Antibody design against an archaeal NYN domain protein

This site asks a binder to cover nonpolar and aromatic side chains while also satisfying the polar and acidic groups among them. It is a largely helical surface, with adjoining strand and loop residues, on an NYN domain-containing protein from unclassified Euryarchaeota. The structures and binding effects described here are computed estimates, and confirming them would take experiments.

Target sequence: MESHTFHTIKNCLGKKVDALKLAKLLSTGRNVAQVHYFSSEDPSNLKQKRYHDYLERSGILVHTYPLVERQAKIYCPTCHSEVKPYCEKCNLPVELPPHKSKTIDIDLATTIQYTAPQYDEAMIVSGDQDFVPVIKYIRSQLGKRVTIAAFKKTLSYVLERNCNEKIELDDKIPEFCL

Starting antibody Fv: VH: QVQLVQSGAEVKKPGSSVKVSCKASGGNINNYYISWVRQAPGQGLEWMGWIFRALGLSNYAQKFQGRVIITADESSNTAYMELNSLKSEDTAVYYCAKEELVDESPRRGSVVFALAIWGQGTMVTVSS VL: DIVLTQTPLSLPVSLGDQASISCRSSQSLVDKYGNNLLHWYLQKPGQSPKLLIYKASNRLSGVPDRFSGSGSGTDFTLKISRVEAEDLGVYFCSQISHGHTYTFGAGTKLELK

The predicted pose of the binder on its target:
């Protein structure tokens, strides 16, 4: 059984996950052919760039995308005009915080789909994202096995056994947390 | 071998909505990234957004966010683009297009995509 | 946002001429693998756009070898060594960003003198 591992997890107890250590830990007893790591890219963050270079040199396939800020907007459902919210107490307009375009689910989906001929099992290593739709897609449309590695809190949201196997990361934190 | 066939031309009044269909043959539309691209008369191409129905994913160009709704229906193998609150500047030919993997020599999971299969286009005219 | 600027906007030619079309990007189009994510399309009169060249220089299968693409980073060129009647139409450069988003140049109309 040949596996690909897809890492989206970033944090553990307020610290950063060492994706290489976690990938090695999860490879025990498995034939893991590829490890994919997904992250937004902040051009001003040199620490992140050095970390991504480290992962690449260590054999991890790093998938990054530019973080694109988009102005958050509210639209009237009747006339479709932009609506500007106001504070009830001070009667001043409230600027919505910008949201950054999240393409990580898109990049993950694309990679899972196009590399599927190369694996029998997808291992999703997730922090706190809802991955039930991705699990169902891999199992029913791609016909592949799914293992989820995540924290216990995250795993409780999938108690319906949407995946073939689950791995709790909580007791392993000292082995991969920086 | 995948083909995309779009619905016919439409004439609309300002303030109304239009819903253009894009029927796929030779494959399952649920598993495609279907983009919508428009072209105003005598002008260039403008990407509007896409849908990947199997995962319930979509992405819209900022210019159209809030006005465009892109959907797909598996039973009819058809994608749809609905544009609301039409204005005269929305007069254009609207195309659907399927994304293809075009990189014949990928490395280390690197993949390159392009819009390679296009529908025939649907003229939408917005006038009083 | 990435802006693609094509020059010229109109290119009158005689059949058999060499044609050269330029596309300039406001930002580098090189990804981390060294790919130039710039594509070229031809839209013939009354037709949908058709992909000709991907990754700046790679011809799609079935595209004649008289078409060649070159360039890197921000500056790209499409050349046609001997223009034929079937080559007439509007040429667009295009880029793809993460999240499968697309930007197109304004187009270059290749037309007979």
């Amino acid at each position: 059984m040949e596996s690909h591992t897809f890492h989206t997890i970033k944090n553990c107890l307020g610290k950063k996950v060492d994706a290489l250590k976690l990938a090695k830990l999860l490879s025990t007893g498995r034939n893991v052919a590829q490890v994919h790591y997904f992250s937004s890219e902040d051009p001003s963050n040199l620490k992140q760039k050095r970390y991504h270079d480290y992962l690449e040199r260590s054999g991890i396939l790093v998938h990054t995308y530019p973080l694109v800020e988009r102005q958050a907007k509210i639209y009237c459902p009747t006339c479709h005009s932009e609506v500007k919210p106001y504070c009830e107490k001070c009667n001043l307009p409230v600027e919505l915080p910008p949201h950054k375009s999240k393409t990580i689910d898109i990049d993950l989906a694309t990679t899972i789909q196009y590399t599927a001929p190369q694996y029998d099992e997808a291992m999703i290593v997730s922090g706190d994202q809802d991955f039930v739709p991705v699990i169902k897609y891999i199992r029913s449309q791609l016909g592949k096995r799914v293992t989820i590695a995540a924290f216990k809190k995250t795993l409780s949201y999938v108690l319906e056994r949407n995946c073939n196997e689950k791995i709790e990361l909580d007791d392993k934190i000292p082995e991969f947390c920086l | 071998q995948v083909q995309l066939v779009q619905s016919g031309a439409e004439v609309k009044k300002p303030g109304s909505s239009v819903k253009v269909s894009c029927k796929a043959s030779g494959g399952n539309i649920n598993n495609y990234y279907i983009s919508w691209v428009r072209q105003a008369p005598g002008q260039g191409l403008e990407w509007m957004g896409w849908i990947f129905r199997a995962l319930g994913l979509s992405n819209y160009a900022q210019k159209f966010q809030g006005r465009v709704i892109i959907t797909a229906d598996e039973s009819s193998n058809t994608a749809y683009m609905e544009l609301n609150s039409l204005k005269s500047e929305d007069t254009a030919v609207y195309y659907c297009a399927k994304e293809e993997l075009v990189d014949e020599s990928p490395r280390r999971g690197s993949v390159v995509f392009a819009l390679a299969i296009w529908g025939q286009g649907t003229m939408v005219t917005v006038s009083s | 946002d990435i802006v693609l600027t094509q020059t010229p906007l109109s290119l009158p030619v005689s059949l058999g001429d060499q044609a050269s079309i330029s596309c300039r990007s406001s930002q580098s189009l090189v990804d981390k693998y060294g790919n130039n994510l710039l594509h070229w399309y031809l839209q013939k009169p009354g037709q949908s756009p058709k992909l000709l060249i991907y990754k700046a220089s790679n011809r799609l299968s079935g595209v004649p070898d008289r078409f060649s693409g070159s360039g890197s980073g921000t500056d790209f060129t499409l050349k046609i060594s001997r223009v034929e009647a079937e080559d007439l139409g509007v040429y667009f450069c295009s880029q793809i960003s993460h999240g499968h988003t697309y930007t197109f140049g304004a187009g270059t109309k290749l037309e007979l003198k």

Numbering runs sequentially along each chain. Antibody residues are marked VH or VL, and unmarked residues belong to the target. Each design is built on and compared with the current lead, initially the starting Fv.

Design 1. VH F52G with VH R108Y is predicted to diminish binding sharply. In the lead, VH F52 in CDR-H2 rests against Q113 and Y137, while VH R108 in CDR-H3 only grazes L61. The variant has no reliably modelled binding mode. Losing the aromatic ring is a plausible cause, though either mutation could be responsible.

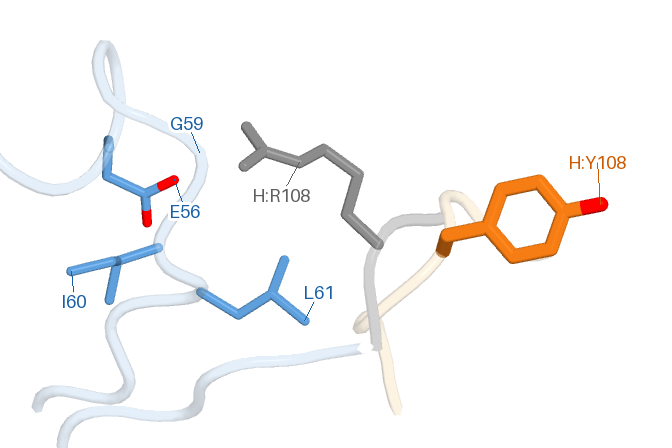
VH R108Y, overlaid on the earlier pose near E56 and L61, with the old side chain gray, the new one orange and target residues blue. Throughout, dashed lines are the polar contacts of just the one model drawn; the text follows the consensus of the predictions, so the two can differ.

Design 2. VH R108N with VL G99A is expected to hurt badly. The original residues make only glancing contacts, VH R108 with L61 and VL G99 in CDR-L3 with T103 and I106, yet the variant cannot be placed with confidence. The lost charge or reduced loop flexibility might matter.

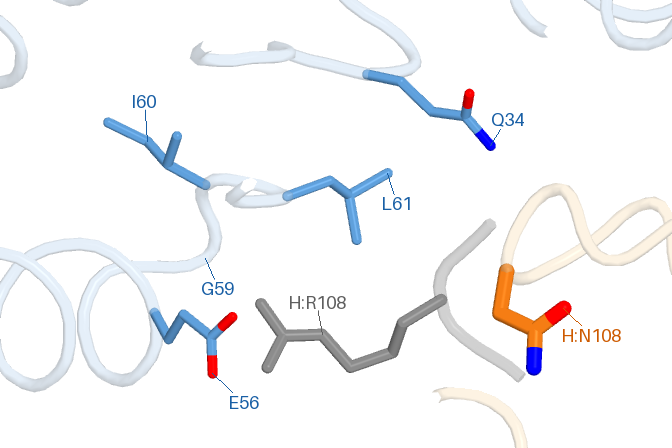
VH R108N near Q34, E56 and L61.

Design 3. VL Y33F, in CDR-L1, is predicted to be very damaging. Only a hydroxyl is removed, from a residue with no consistent hold on the target, but the modelled complex becomes uncertain. The contacts do not explain this.

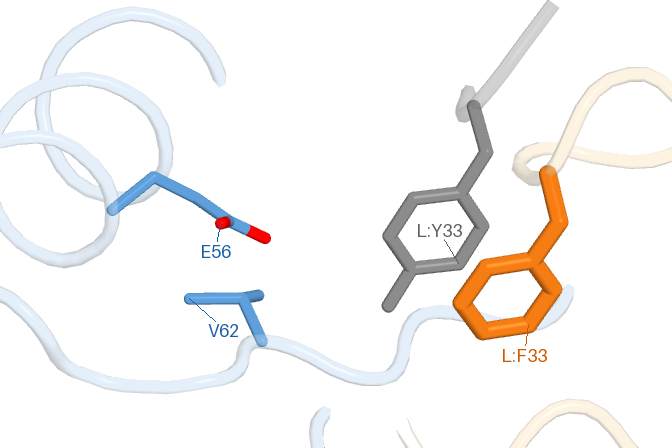
VL Y33F near E56 and V62.

Design 4. Pairing VH R108F with VL G99A is expected to reduce affinity greatly. Again, marginal contacts give way to no dependable pose. Aromatic and polar replacements for VH R108 have now fared alike, but always alongside another mutation, so the arginine's own importance is unresolved.

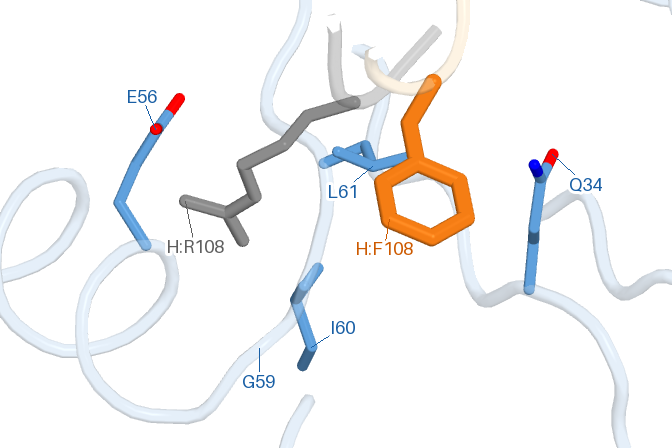
VH R108F near Q34, E56 and L61.

Design 5. A large loss of binding is predicted for VH L55N with VH N59V, both in CDR-H2. VH L55 sits against A109, P133, V134 and Y137, whereas VH N59 just brushes I106. No convincing complex emerges. A polar amide probably suits the leucine's greasy patch poorly, although the valine may contribute.

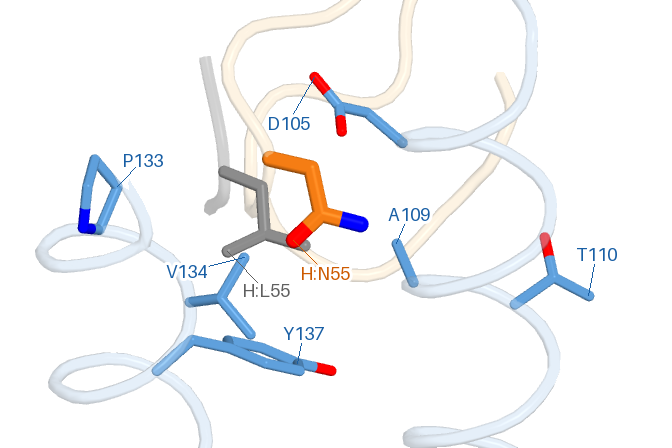
VH L55N, overlaid on the earlier pose among A109, P133, V134 and Y137.

Design 6. VL H100T, in CDR-L3, is expected to hurt severely. The histidine both lies against T110 and hydrogen bonds to it, and with threonine the binding mode is unresolved. The shorter side chain may lack the reach for either job.

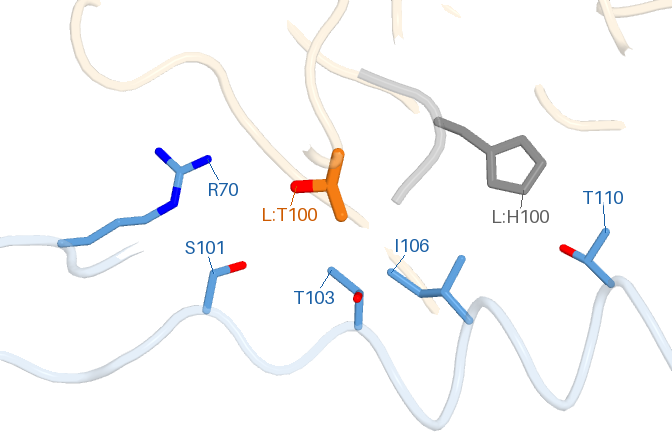
VL H100T, overlaid on the earlier pose near T103, I106 and T110.

Design 7. VH G109S with VH F113L, both in CDR-H3, is predicted to boost binding greatly. VH S109 meets L61, where glycine had no stable contact. VH L113 gives up the phenylalanine's contact with T110 but stays on Y114. That tyrosine also gains a hydrogen bond from VH E99 and packing from VH V111, while VH N31 settles against Q141. The loop seems to fit better around Y114, though neither mutation can be credited alone. This becomes the current lead.

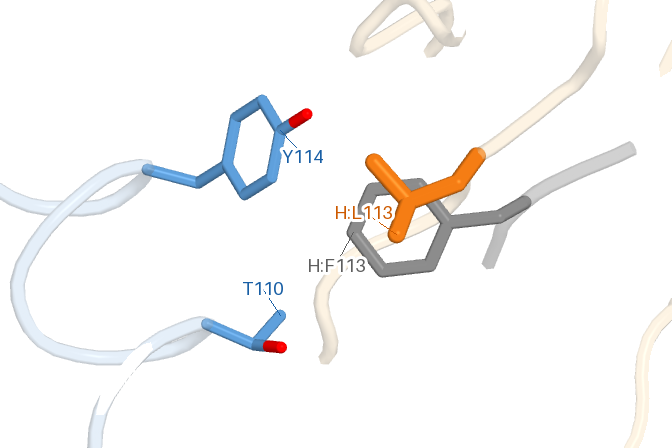
VH F113L beside T110 and Y114.

Design 8. VH W50I with VH L57A, in CDR-H2, is expected to reduce affinity. The tryptophan's contact with I106 disappears. VH A57, replacing a leucine that skimmed A109, now touches I106, as does VL H100. Losses elsewhere include the hydrogen bond from VH E99 to Y114. Two smaller side chains may fill this space less well, and the lead stands.

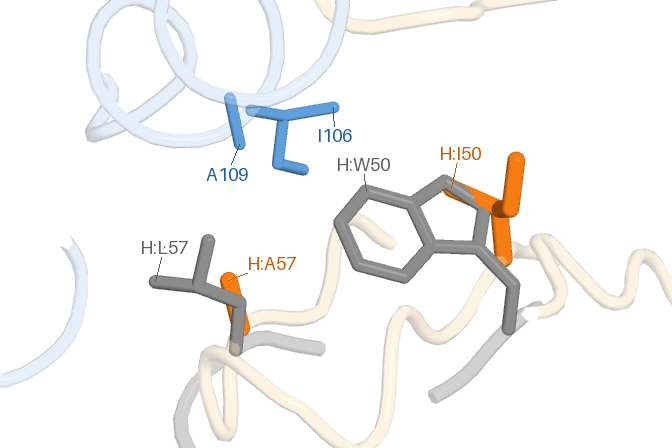
VH W50I and VH L57A near I106 and A109.

Design 9. VH N31S with VL G99R is predicted to be highly damaging. In CDR-H1, serine keeps the backbone hydrogen bond to Q113 and a hydrogen bond to Q141, but loses the asparagine's packing against Y137 and Q141. VL R99 finds no lasting partner, where glycine grazed I106. Thinner packing or a poorly accommodated arginine could account for the drop.

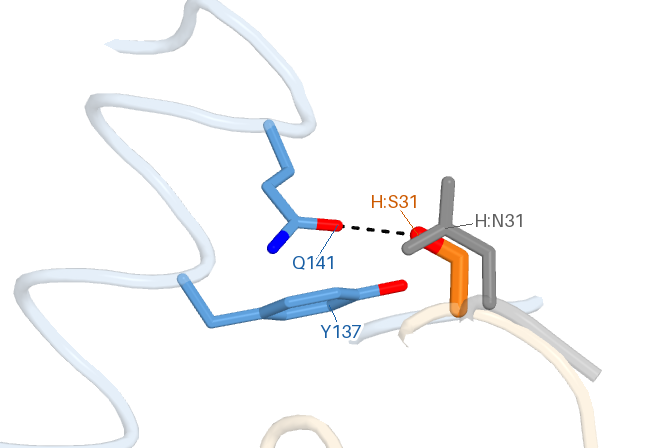
VH N31S beside Y137 and Q141.

Design 10. Combining VH N31F and VH L113I is expected to hurt. VH F31 retains Q113 and Y137 but loses Q141, and VH I113 still contacts Y114. VH A54 also leaves Y137 and VH L55 leaves A109, which suggests that the bulky ring or the newly β-branched isoleucine unsettles neighbouring loops.

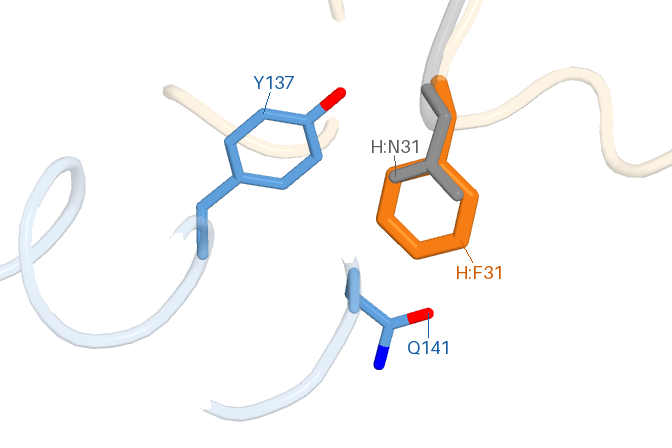
VH N31F beside Y137 and Q141.

Design 11. VH S58H, in CDR-H2, is predicted to diminish binding. The serine has a backbone hydrogen bond with K102, whereas histidine makes no persistent contact. VH R108 gains Q118, but VH N31 no longer packs against Q141. The larger residue may shift the loop.

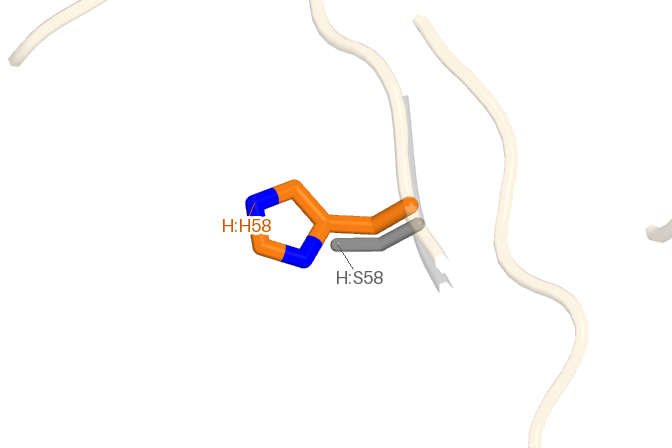
VH S58H, with no target residue close enough to be drawn.

Design 12. VH Y33F with VL H98Y is expected to enhance affinity. In CDR-H1, VH F33 lies against Y114 just as the tyrosine did. In CDR-L3, VL Y98 keeps the histidine's contacts with Y65 and P66, extends to T64 and hydrogen bonds to its backbone. That added reach is the likelier explanation, though the mutations are not tested apart. Both enter the current lead.

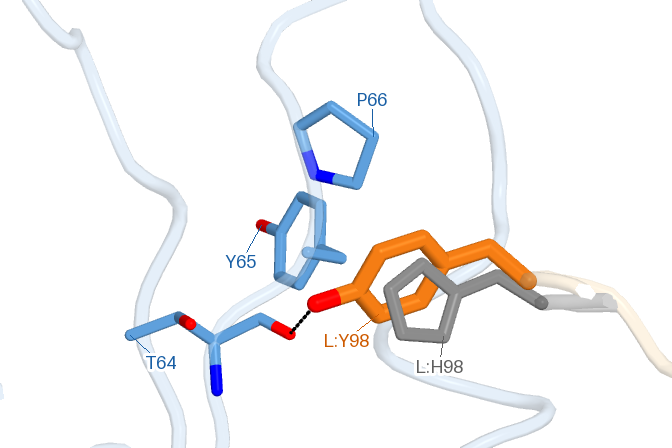
VL H98Y beside T64, Y65 and P66.

Design 13. For VH E100F, in CDR-H3, the prediction is a steep fall in affinity. The glutamate only skims Y114, and phenylalanine finds no steady partner. VH F33 gains T110, but VL H100 loses its hydrogen bond there and VH N31 loses packing on Q141. The glutamate may support the loop's shape, so the damage could be indirect.

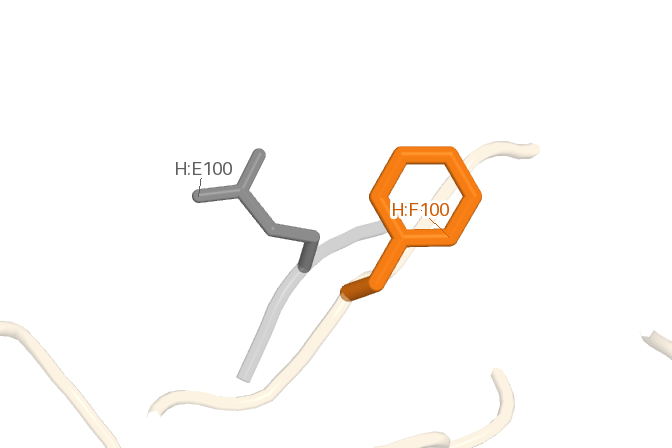
VH E100F, with no target residue within drawing range.

Design 14. VL K32R with VL Y98F is predicted to be damaging. In CDR-L1, arginine keeps the salt bridge to E56 and adds one to D53, but drops the lysine's hydrogen bond to the V62 backbone. VL F98 holds Y65 and P66 and touches T103, while losing T64 and its hydrogen bond. New hydrogen bonds elsewhere apparently fail to compensate for the lost links to the target backbone.

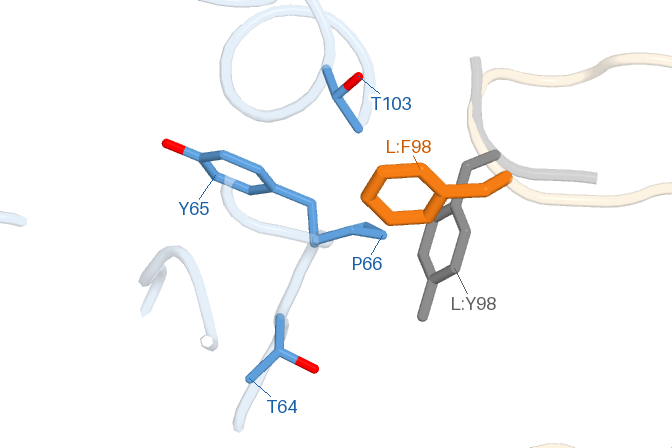
VL Y98F near T64, Y65, P66 and T103.

Design 15. VH N31I is expected to help. Isoleucine preserves the backbone hydrogen bond to Q113 and packs against Y137, Q141 and L142, giving up the asparagine's hydrogen bond to Q141. VH F33 also reaches T110, and VL Y98 reaches D107. A medium-sized nonpolar side chain seems to fit here, and the mutation is kept.

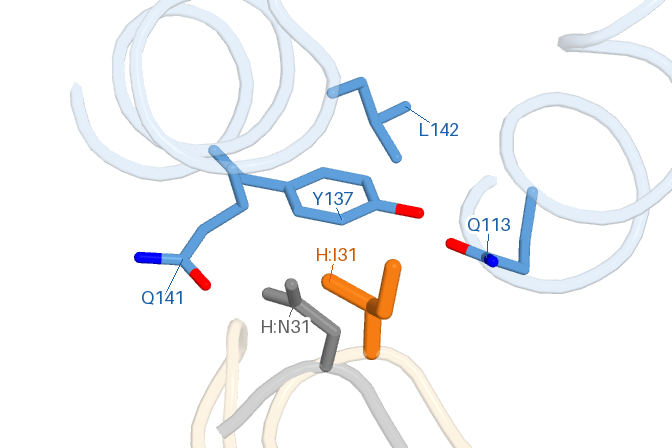
VH N31I among Q113, Y137, Q141 and L142.

Design 15 is the best overall, with a confidently modelled interface and much stronger predicted binding than the start. It carries VH N31I, VH Y33F, VH G109S, VH F113L and VL H98Y.

Final sequence: VH: QVQLVQSGAEVKKPGSSVKVSCKASGGNINIYFISWVRQAPGQGLEWMGWIFRALGLSNYAQKFQGRVIITADESSNTAYMELNSLKSEDTAVYYCAKEELVDESPRRSSVVLALAIWGQGTMVTVSS VL: DIVLTQTPLSLPVSLGDQASISCRSSQSLVDKYGNNLLHWYLQKPGQSPKLLIYKASNRLSGVPDRFSGSGSGTDFTLKISRVEAEDLGVYFCSQISYGHTYTFGAGTKLELK

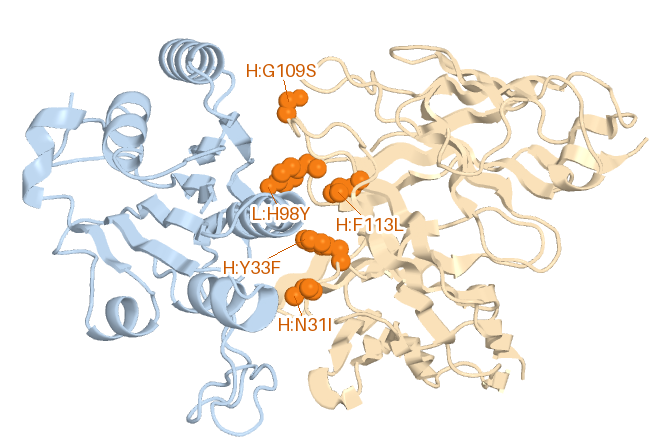
The final complex, with the target pale blue, the antibody pale orange and side chains that differ from the start as orange spheres.

The predictions favor nonpolar cover on the target's helices. VH I31, VH F52 and VH L55 surround Y137, and VH W50 covers I106. Y114 is enclosed by VH F33, VH L101, VH V111 and VH L113, with a hydrogen bond from VH E99.

They also favor well-placed polar partners: histidine at VL 100 for T110, lysine at VL 32 for E56 and the V62 backbone, and tyrosine at VL 98, which lies on Y65 and P66 and in the final model hydrogen bonds to T103.

The predictions argue against shrinking the large CDR-H2 side chains or making them polar, and against replacing VH R108 or VL G99, although all of that evidence comes from paired mutations. Single mutations caution against VL H100T, VL Y33F, VH S58H and VH E100F. The last three alter residues with little or no side-chain contact with the target, so such positions should not be assumed free to change.